A binder for this site on an MmcQ/YjbR family DNA-binding protein from Bacillota faces a mixed chemical problem. It must cover aromatic and aliphatic side chains while accommodating nearby charges, which are costly to take out of water without a partner. Every structure and binding outcome here is computed rather than measured.

Target: MNRNNFINYLQQEYICDVDYPWEKYPDYVVIRRRDNQKWFAGIFAIKGYQLGQDTNEPMDVVNLKCEPDLIPNLIRESGIYPAYHMNKQHWISMDIERYEDIEKLKMLVDMSYRLVGKK

Starting minibinder, 83 residues: MLIGKLKRYNKKTETSVLVITVKIDDNGHKYTSKNPAPFPIAKLQMLDQLDDEGIEVDSGDYEVEFFDEDGKFLELVRFRHRN

Predicted complex (target, then binder):
């Protein structure tokens, strides 16, 4: 799923706001729950080597909050990584263009949305 | 270890007032002044840590100055915070 389709999916399924908070980084976007303004998806344009890949090619990653017990198994999957510059015990990074299991992606988004609301 | 000095920022006077200094978990990542792109995300990490600690940050305009563990200035990120 590409970045634009992912954002459209979120806007269709959730009451959320799309926020581009940094002018210097127009490809950095956060998606916030409208009810508490807490972000549950962060989309960042990075280089593959920044997630330990052997490439300089650009990639879009999505940071999602995740149950800590699930993370060790999730990061074994192709396209799921320890979080880019976030707490790796509570967040994951996903290459959503390469990740093939769309239903699992949707489930992980639901988990992130729910977890940021518990506070 | 990354250090963030969070400041309330006044856009009209271009001045700021310190709110809190935060020890930001770098999660094993190396932050340098030569690569500024990760610092917007480090700001998100900082806010997540404050939220987990129950520390509320009021809505408003802010900047955060990032320092390494030796006190060297690395980068500044300005943002509008919504609470």
């Amino acid at each position: 799923m590409n970045r634009n389709n992912f954002i459209n999916y979120l806007q269709q399924e959730y009451i959320c706001d799309v926020d581009y908070p940094w002018e210097k980084y127009p490809d950095y976007v956060v998606i916030r729950r409208r009810d508490n303004q807490k972000w549950f998806a962060g989309i960042f344009a990075i280089k593959g080597y920044q997630l330990g890949q052997d490439t300089n090619e650009p990639m879009d990653v999505v940071n999602l909050k995740c149950e800590p017990d699930l993370i060790p198994n999730l990061i074994r999957e192709s396209g799921i990584y320890p979080a880019y510059h976030m707490n790796k015990q509570h967040w994951i990074s996903m290459d959503i263009e390469r990740y093939e299991d769309i239903e699992k992606l949707k489930m992980l988004v639901d988990m992130s949305y729910r977890l940021v609301g518990k506070k | 270890m990354l250090i963030g000095k969070l400041k309330r920022y006044n856009k009209k006077t271009e001045t700021s007032v310190l709110v809190i200094t935060v020890k930001i978990d770098d999660n094993g990542h190396k932050y340098t002044s030569k690569n500024p792109a990760p610092f917007p995300i480090a700001k998100l990490q900082m806010l997540d840590q404050l939220d987990d600690e129950g520390i509320e940050v009021d809505s408003g305009d802010y900047e955060v100055e990032f320092f390494d563990e030796d006190g060297k200035f690395l980068e500044l990120v300005r943002f509008r915070h919504r609470n």

The binder's first helix lays P40, I41 and L44 against a target surface that includes W22, Y28, F44 and M86, while binder loops meet the target's H85 to K88. Each mutant changes the incumbent, the best design so far.

## Mutant 1: Q45N

For Q45N, the predicted result is a large gain in binding over the starting design. The helix residue, now a methylene shorter, keeps its hydrogen bond to the backbone of target N87 and its contact with M86, but no longer rests against N87. A shorter amide may make that bond with less loss of freedom. Although the binder's salt bridges to target K119 disappear, this mutant becomes the incumbent.

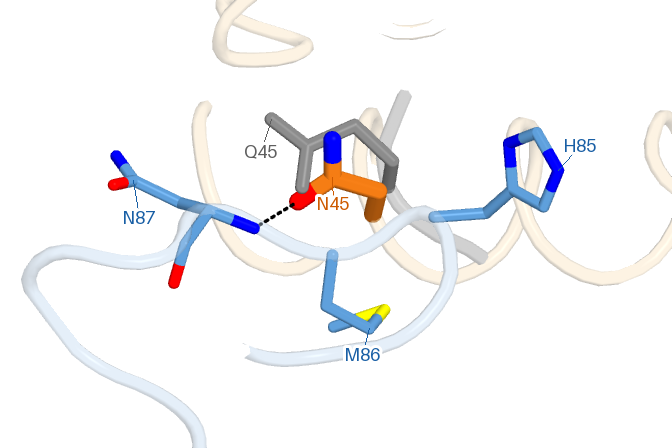
Q45N beside target H85, M86 and N87, with the old side chain gray, the new one orange and target residues blue. Dashes in these pictures mark polar contacts in a single prediction; the text counts only contacts that most of the models share.

## Mutant 2: Y31R+V77L

After Y31R+V77L, the binder is predicted to bind more loosely. Loop residue Y31 lies against target H85 and hydrogen-bonds to it, whereas arginine finds no stable partner. Strand position 77 only grazes target W22 with either side chain. The lost ring contact could matter, but this pair cannot apportion blame. Neither change is kept.

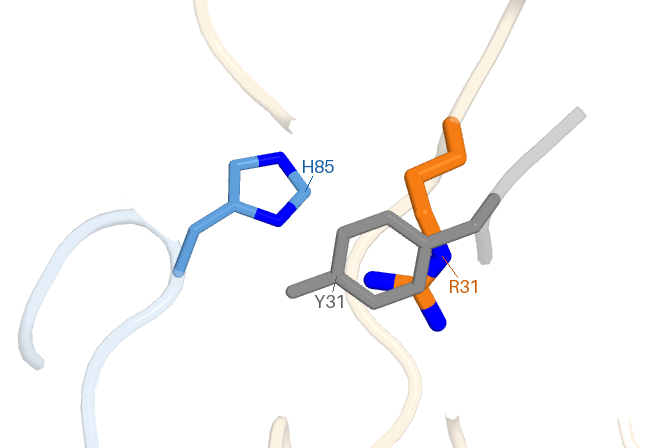
Y31R near target H85.

## Mutant 3: N35Q+K43T

With N35Q+K43T, predicted binding is enhanced. Loop position 35 has no lasting target contact before or after. In the helix, K43 sits near the like charge of target R32, while neutral threonine just brushes W22. Binder K11 also gains a salt bridge to target E23, and F79 settles against target P21 and W22, though the bridges to K65 go. Relief of repulsion is a plausible but unisolated cause. Both changes carry forward.

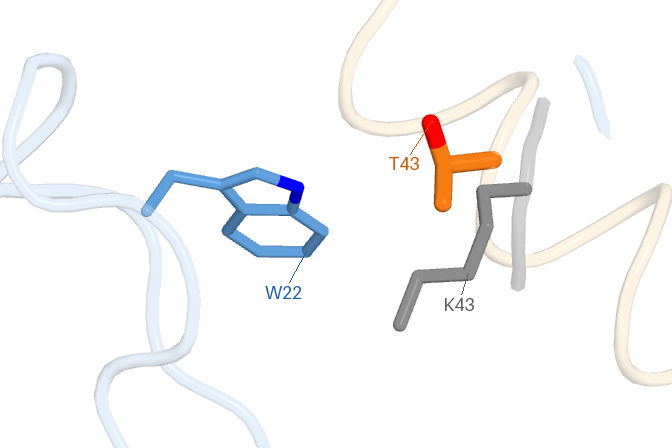
K43T near target W22.

## Mutant 4: I41W+N45S

I41W+N45S, placed in the incumbent, shifts predicted binding sharply downward. Tryptophan retains the isoleucine's contacts with target Y28, F44, Y84, H85 and M86 and adds G42, but binder L44 loses touch with target F44. Serine gives up the hydrogen bond to the target's N87 backbone. Crowding, the missing bond or both could be responsible, and the incumbent stays.

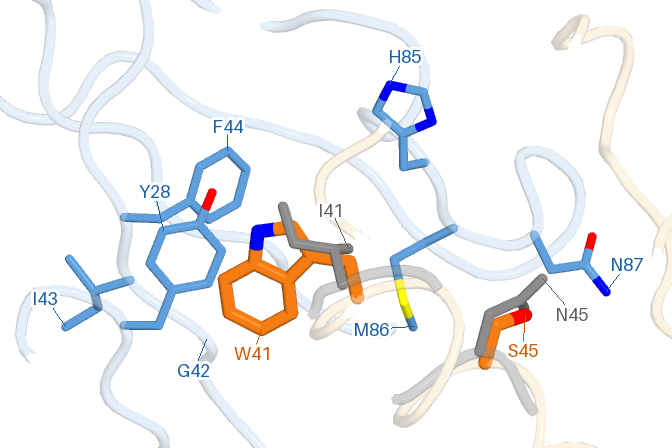
I41W+N45S among target Y28, G42, I43, F44, H85, M86 and N87.

## Mutant 5: L44W+R82P

Going by the prediction, L44W+R82P may well bind far less tightly than the incumbent. Helix residue L44 nestles among target W22, V30, W39 and F44. Of these, tryptophan keeps only W39, reaching instead toward A41, G42, N63, M86 and W91, which suggests a poor fit. In the loop, proline loses arginine's contact with target D19 and hydrogen bond to Q37. The pair is discarded despite restored bridges to target K65.

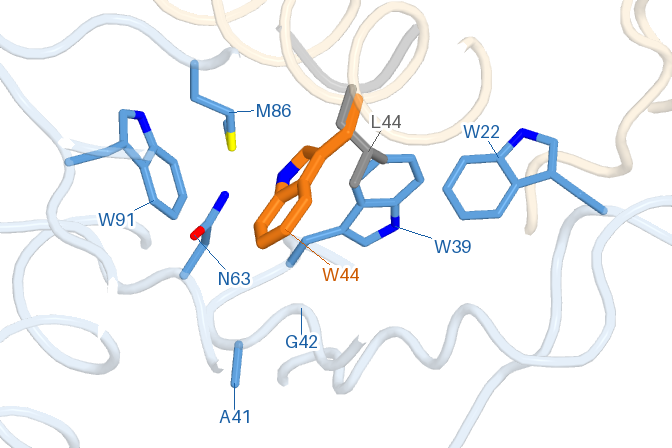
L44W among target W22, W39, A41, G42, N63, M86 and W91.

## Mutant 6: L44F

L44F alone gives a large predicted loss relative to the incumbent. The ring keeps target V30, W39 and F44 and adds M86 and W91, but leaves W22, while binder I41 loses target Y28. Both aromatic replacements at 44 thus abandon W22, suggesting that this pocket suits leucine's smaller, branched shape. Leucine stays.

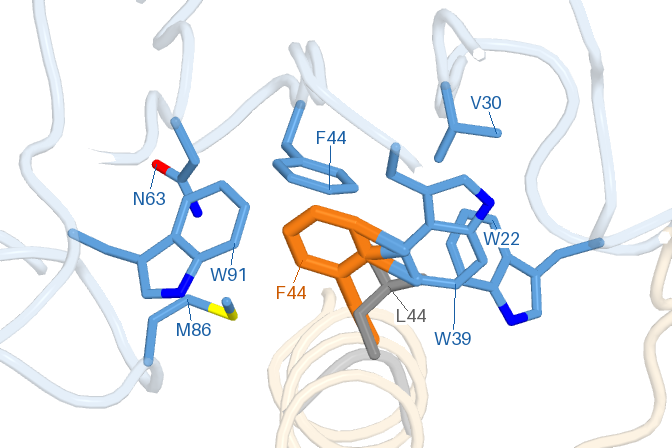
L44F among target W22, V30, W39, F44, N63, M86 and W91.

## Mutant 7: V77L

After V77L, the binder likely binds more loosely, according to the model. Valine scarcely reaches target W22, while leucine presses against both W22 and Y25. Elsewhere, binder H29 loses its hydrogen bond to target K88. Extra bulk on the strand may nudge the binder out of position, so the change, now rejected on its own, could also account for some of mutant 2's loss.

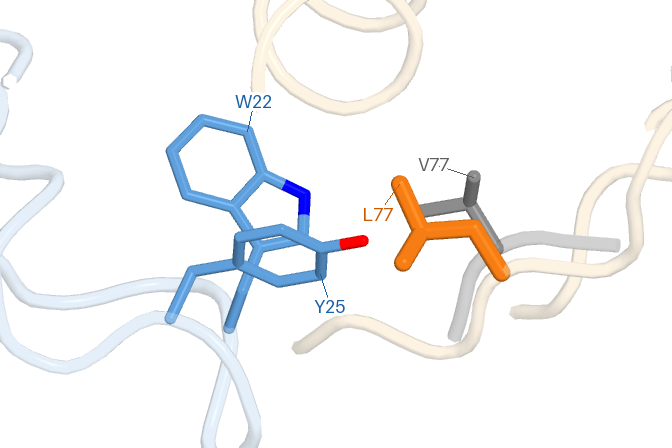
V77L beside target W22 and Y25.

## Mutant 8: P40V+I41M

In the presence of P40V+I41M, predicted binding appears essentially unaffected. Valine keeps proline's contacts with target W22, Y25 and Y28 and adds F44. Methionine retains target F44, H85 and M86 but loses Y28 and Y84. These hydrophobic exchanges may offset each other, or each may matter little. The incumbent stands.

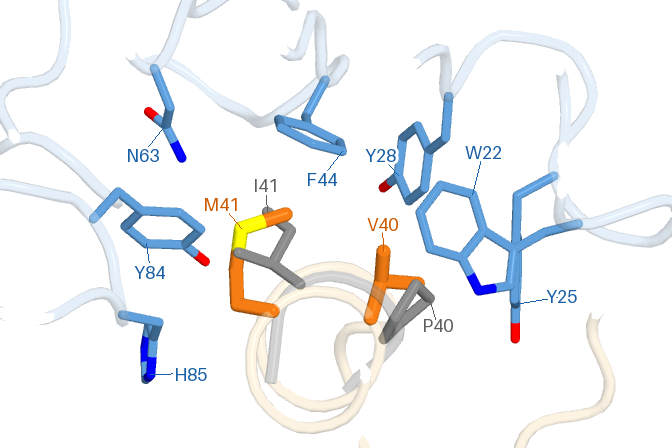
P40V+I41M among target W22, Y25, Y28, F44, N63, Y84 and H85.

## Mutant 9: H29Q

H29Q leaves predicted binding about where it was. The loop histidine hydrogen-bonds to target K88 and the H85 backbone, whereas glutamine simply leans on H85. Binder P36 gains a backbone hydrogen bond to target Y25. The lost bonds appear dispensable or compensated, and histidine is retained.

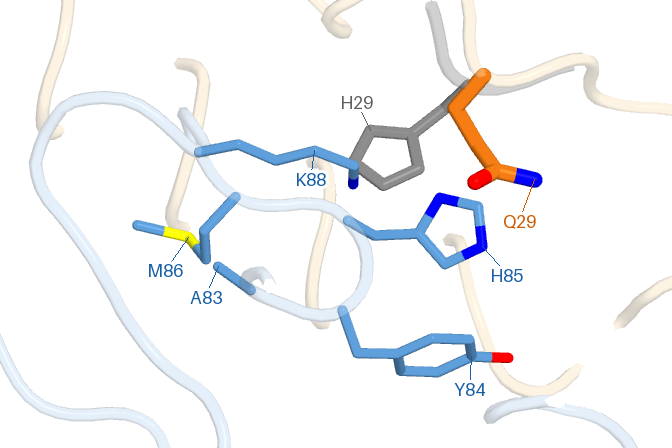
H29Q near target A83, Y84, H85, M86 and K88.

## Mutant 10: P38A+D48E

The P38A+D48E mutant is expected to bind far more tightly than the incumbent. At helix position 38, alanine touches target H85 as proline did. At 48, aspartate's hydrogen bond and contact with target W91 give way to a salt bridge from the longer glutamate to K65. Binder K30 and Q35 also engage target H85, and P36 reaches Q50. Better charge pairing and a resettled loop could both contribute. This is the new incumbent.

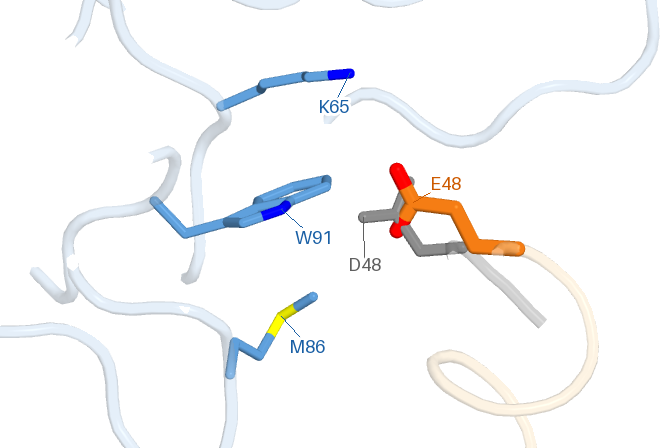
D48E near target K65, M86 and W91.

## Mutant 11: P40V+F79V

For P40V+F79V, the computed result is a loss in binding. Valine at 40 again adds target F44. On the strand, F79 covers target P21 and W22, but valine reaches only W22. Since P40V was tolerated in mutant 8, suspicion falls on the lost ring, although the accompanying change and background differ. Neither change is adopted.

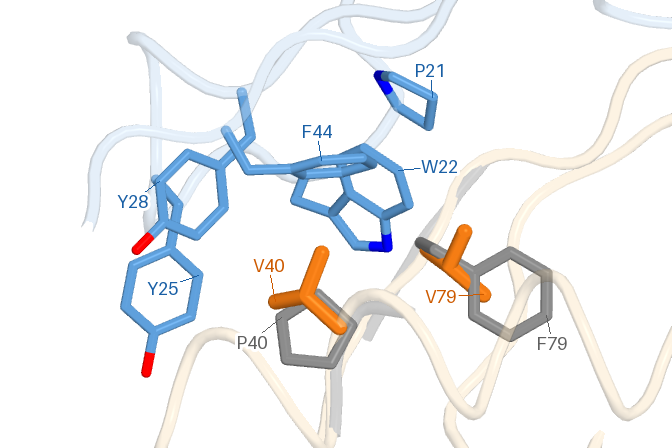
P40V+F79V among target P21, W22, Y25, Y28 and F44.

## Mutant 12: V77F

After V77F, the binder is predicted to bind much more loosely. Like leucine, phenylalanine turns a glancing approach to target W22 into contact with W22 and Y25. Meanwhile, binder H29 loses its bond to the target's M86 backbone but gains one to K88, and R82 loses contact with target R32. Added bulk again seems to disturb the wider fit, and valine remains.

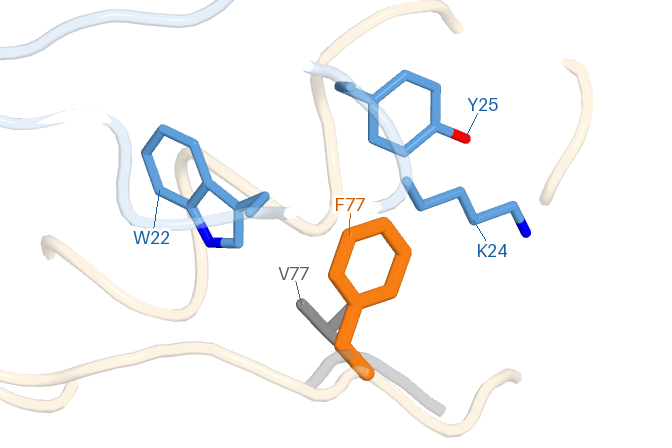
V77F beside target W22, K24 and Y25.

## Mutant 13: D51H

With D51H, modelled binding appears unaffected. The helix aspartate forms a salt bridge with target K38, and histidine instead hydrogen-bonds to that lysine and rests against it. A polar partner may suffice here without a negative charge. The incumbent is unchanged.

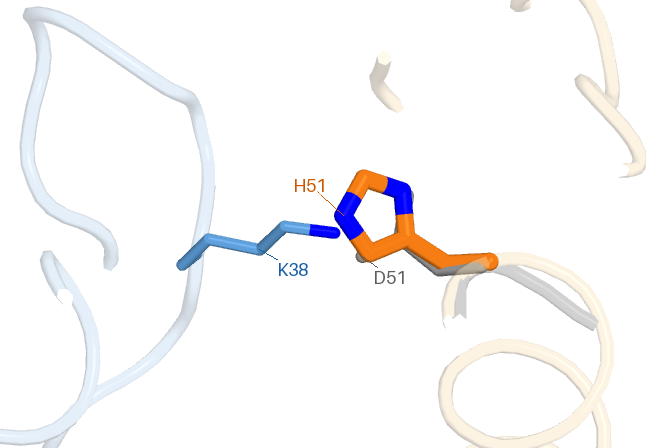
D51H beside target K38.

## Mutant 14: N27Q+R78Y

N27Q+R78Y shifts predicted binding unfavorably. The longer loop amide keeps target N87 and gains hydrogen bonds with K88, but leaves M86. Strand position 78 only skims target P21 and W22 either way. Binder H29, K30 and Q35 lose interactions with target M86 or H85, but the contacts do not single out a cause. Both changes are dropped.

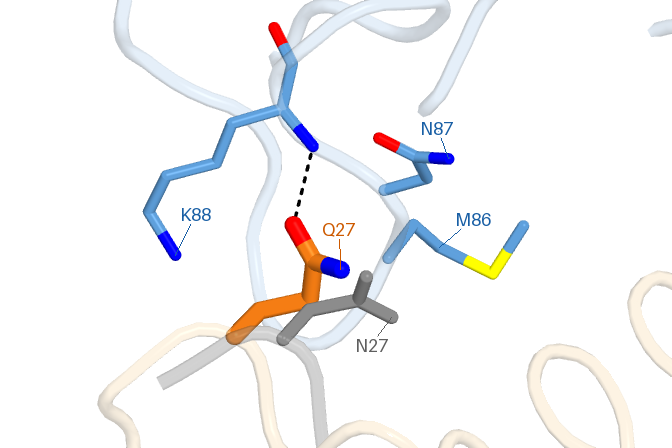
N27Q near target M86, N87 and K88.

## Mutant 15: A37G

Taken alone, A37G is predicted to bind about as tightly as the incumbent. Removing this loop methyl group sacrifices packing against target Y28 and F44 but preserves the backbone hydrogen bond to Y28. The methyl apparently adds little overall, and alanine is left in place.

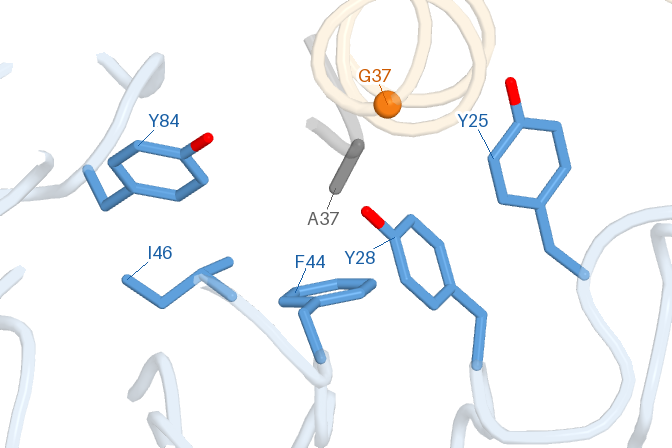
A37G among target Y25, Y28, F44, I46 and Y84.

## Mutant 16: V77R+N83Y

For V77R+N83Y, the prediction is a large loss in binding. Where valine grazed target W22, arginine lies against Y25 and hydrogen-bonds to it. Loop position 83 hardly meets target Q37 before or after. Binder K30 and Q35 lose their hold on target H85. The result fits the other enlargements at 77, though N83Y may contribute, and the pair is rejected.

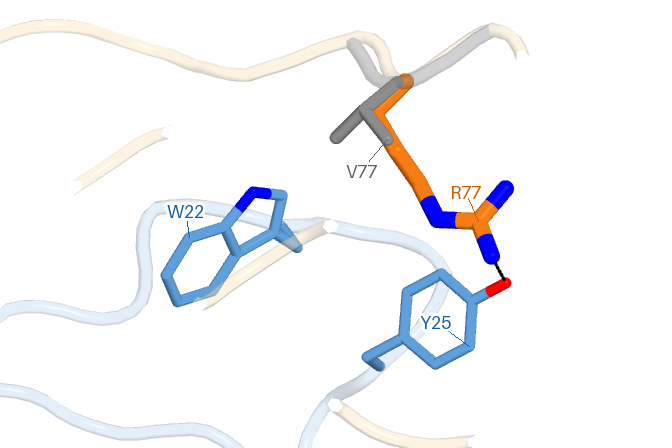
V77R beside target W22 and Y25.

## What this target asks of a binder

The best design overall is mutant 10, which carries N35Q+P38A+K43T+Q45N+D48E. It has a confidently modelled interface and far better predicted binding than the start.

Final sequence: MLIGKLKRYNKKTETSVLVITVKIDDNGHKYTSKQPAAFPIATLNMLEQLDDEGIEVDSGDYEVEFFDEDGKFLELVRFRHRN

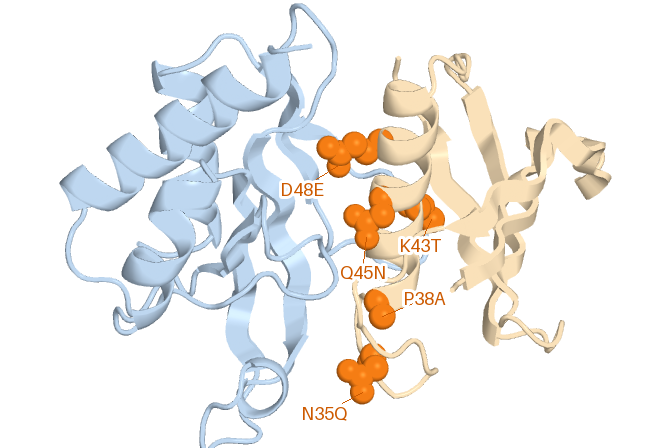
The final complex, with the target pale blue, the binder pale orange and side chains that differ from the start as orange spheres.

The predictions favor a helix with moderately sized hydrophobic side chains at 40, 41 and 44, set against the target's aromatic surface. Leucine at 44 suits the pocket of target W22, V30 and W39. Around this core, they favor asparagine at 45, which bonds to the backbone of the target's H85–N87 loop. Glutamate at 48 facing target K65, alanine at 38 and neutral threonine at 43 also belong to the preferred design, though each arrived in a pair.

On the strand, the predictions favor small valine at 77 and, less certainly, an aromatic ring at 79 over target P21 and W22. Binder positions 29, 37 and 51 tolerate the replacements tried. The changes to avoid are aromatic side chains at 44, larger ones at 77, and possibly tryptophan at 41. Each adds local contacts, yet every mutant carrying one is predicted to bind less well.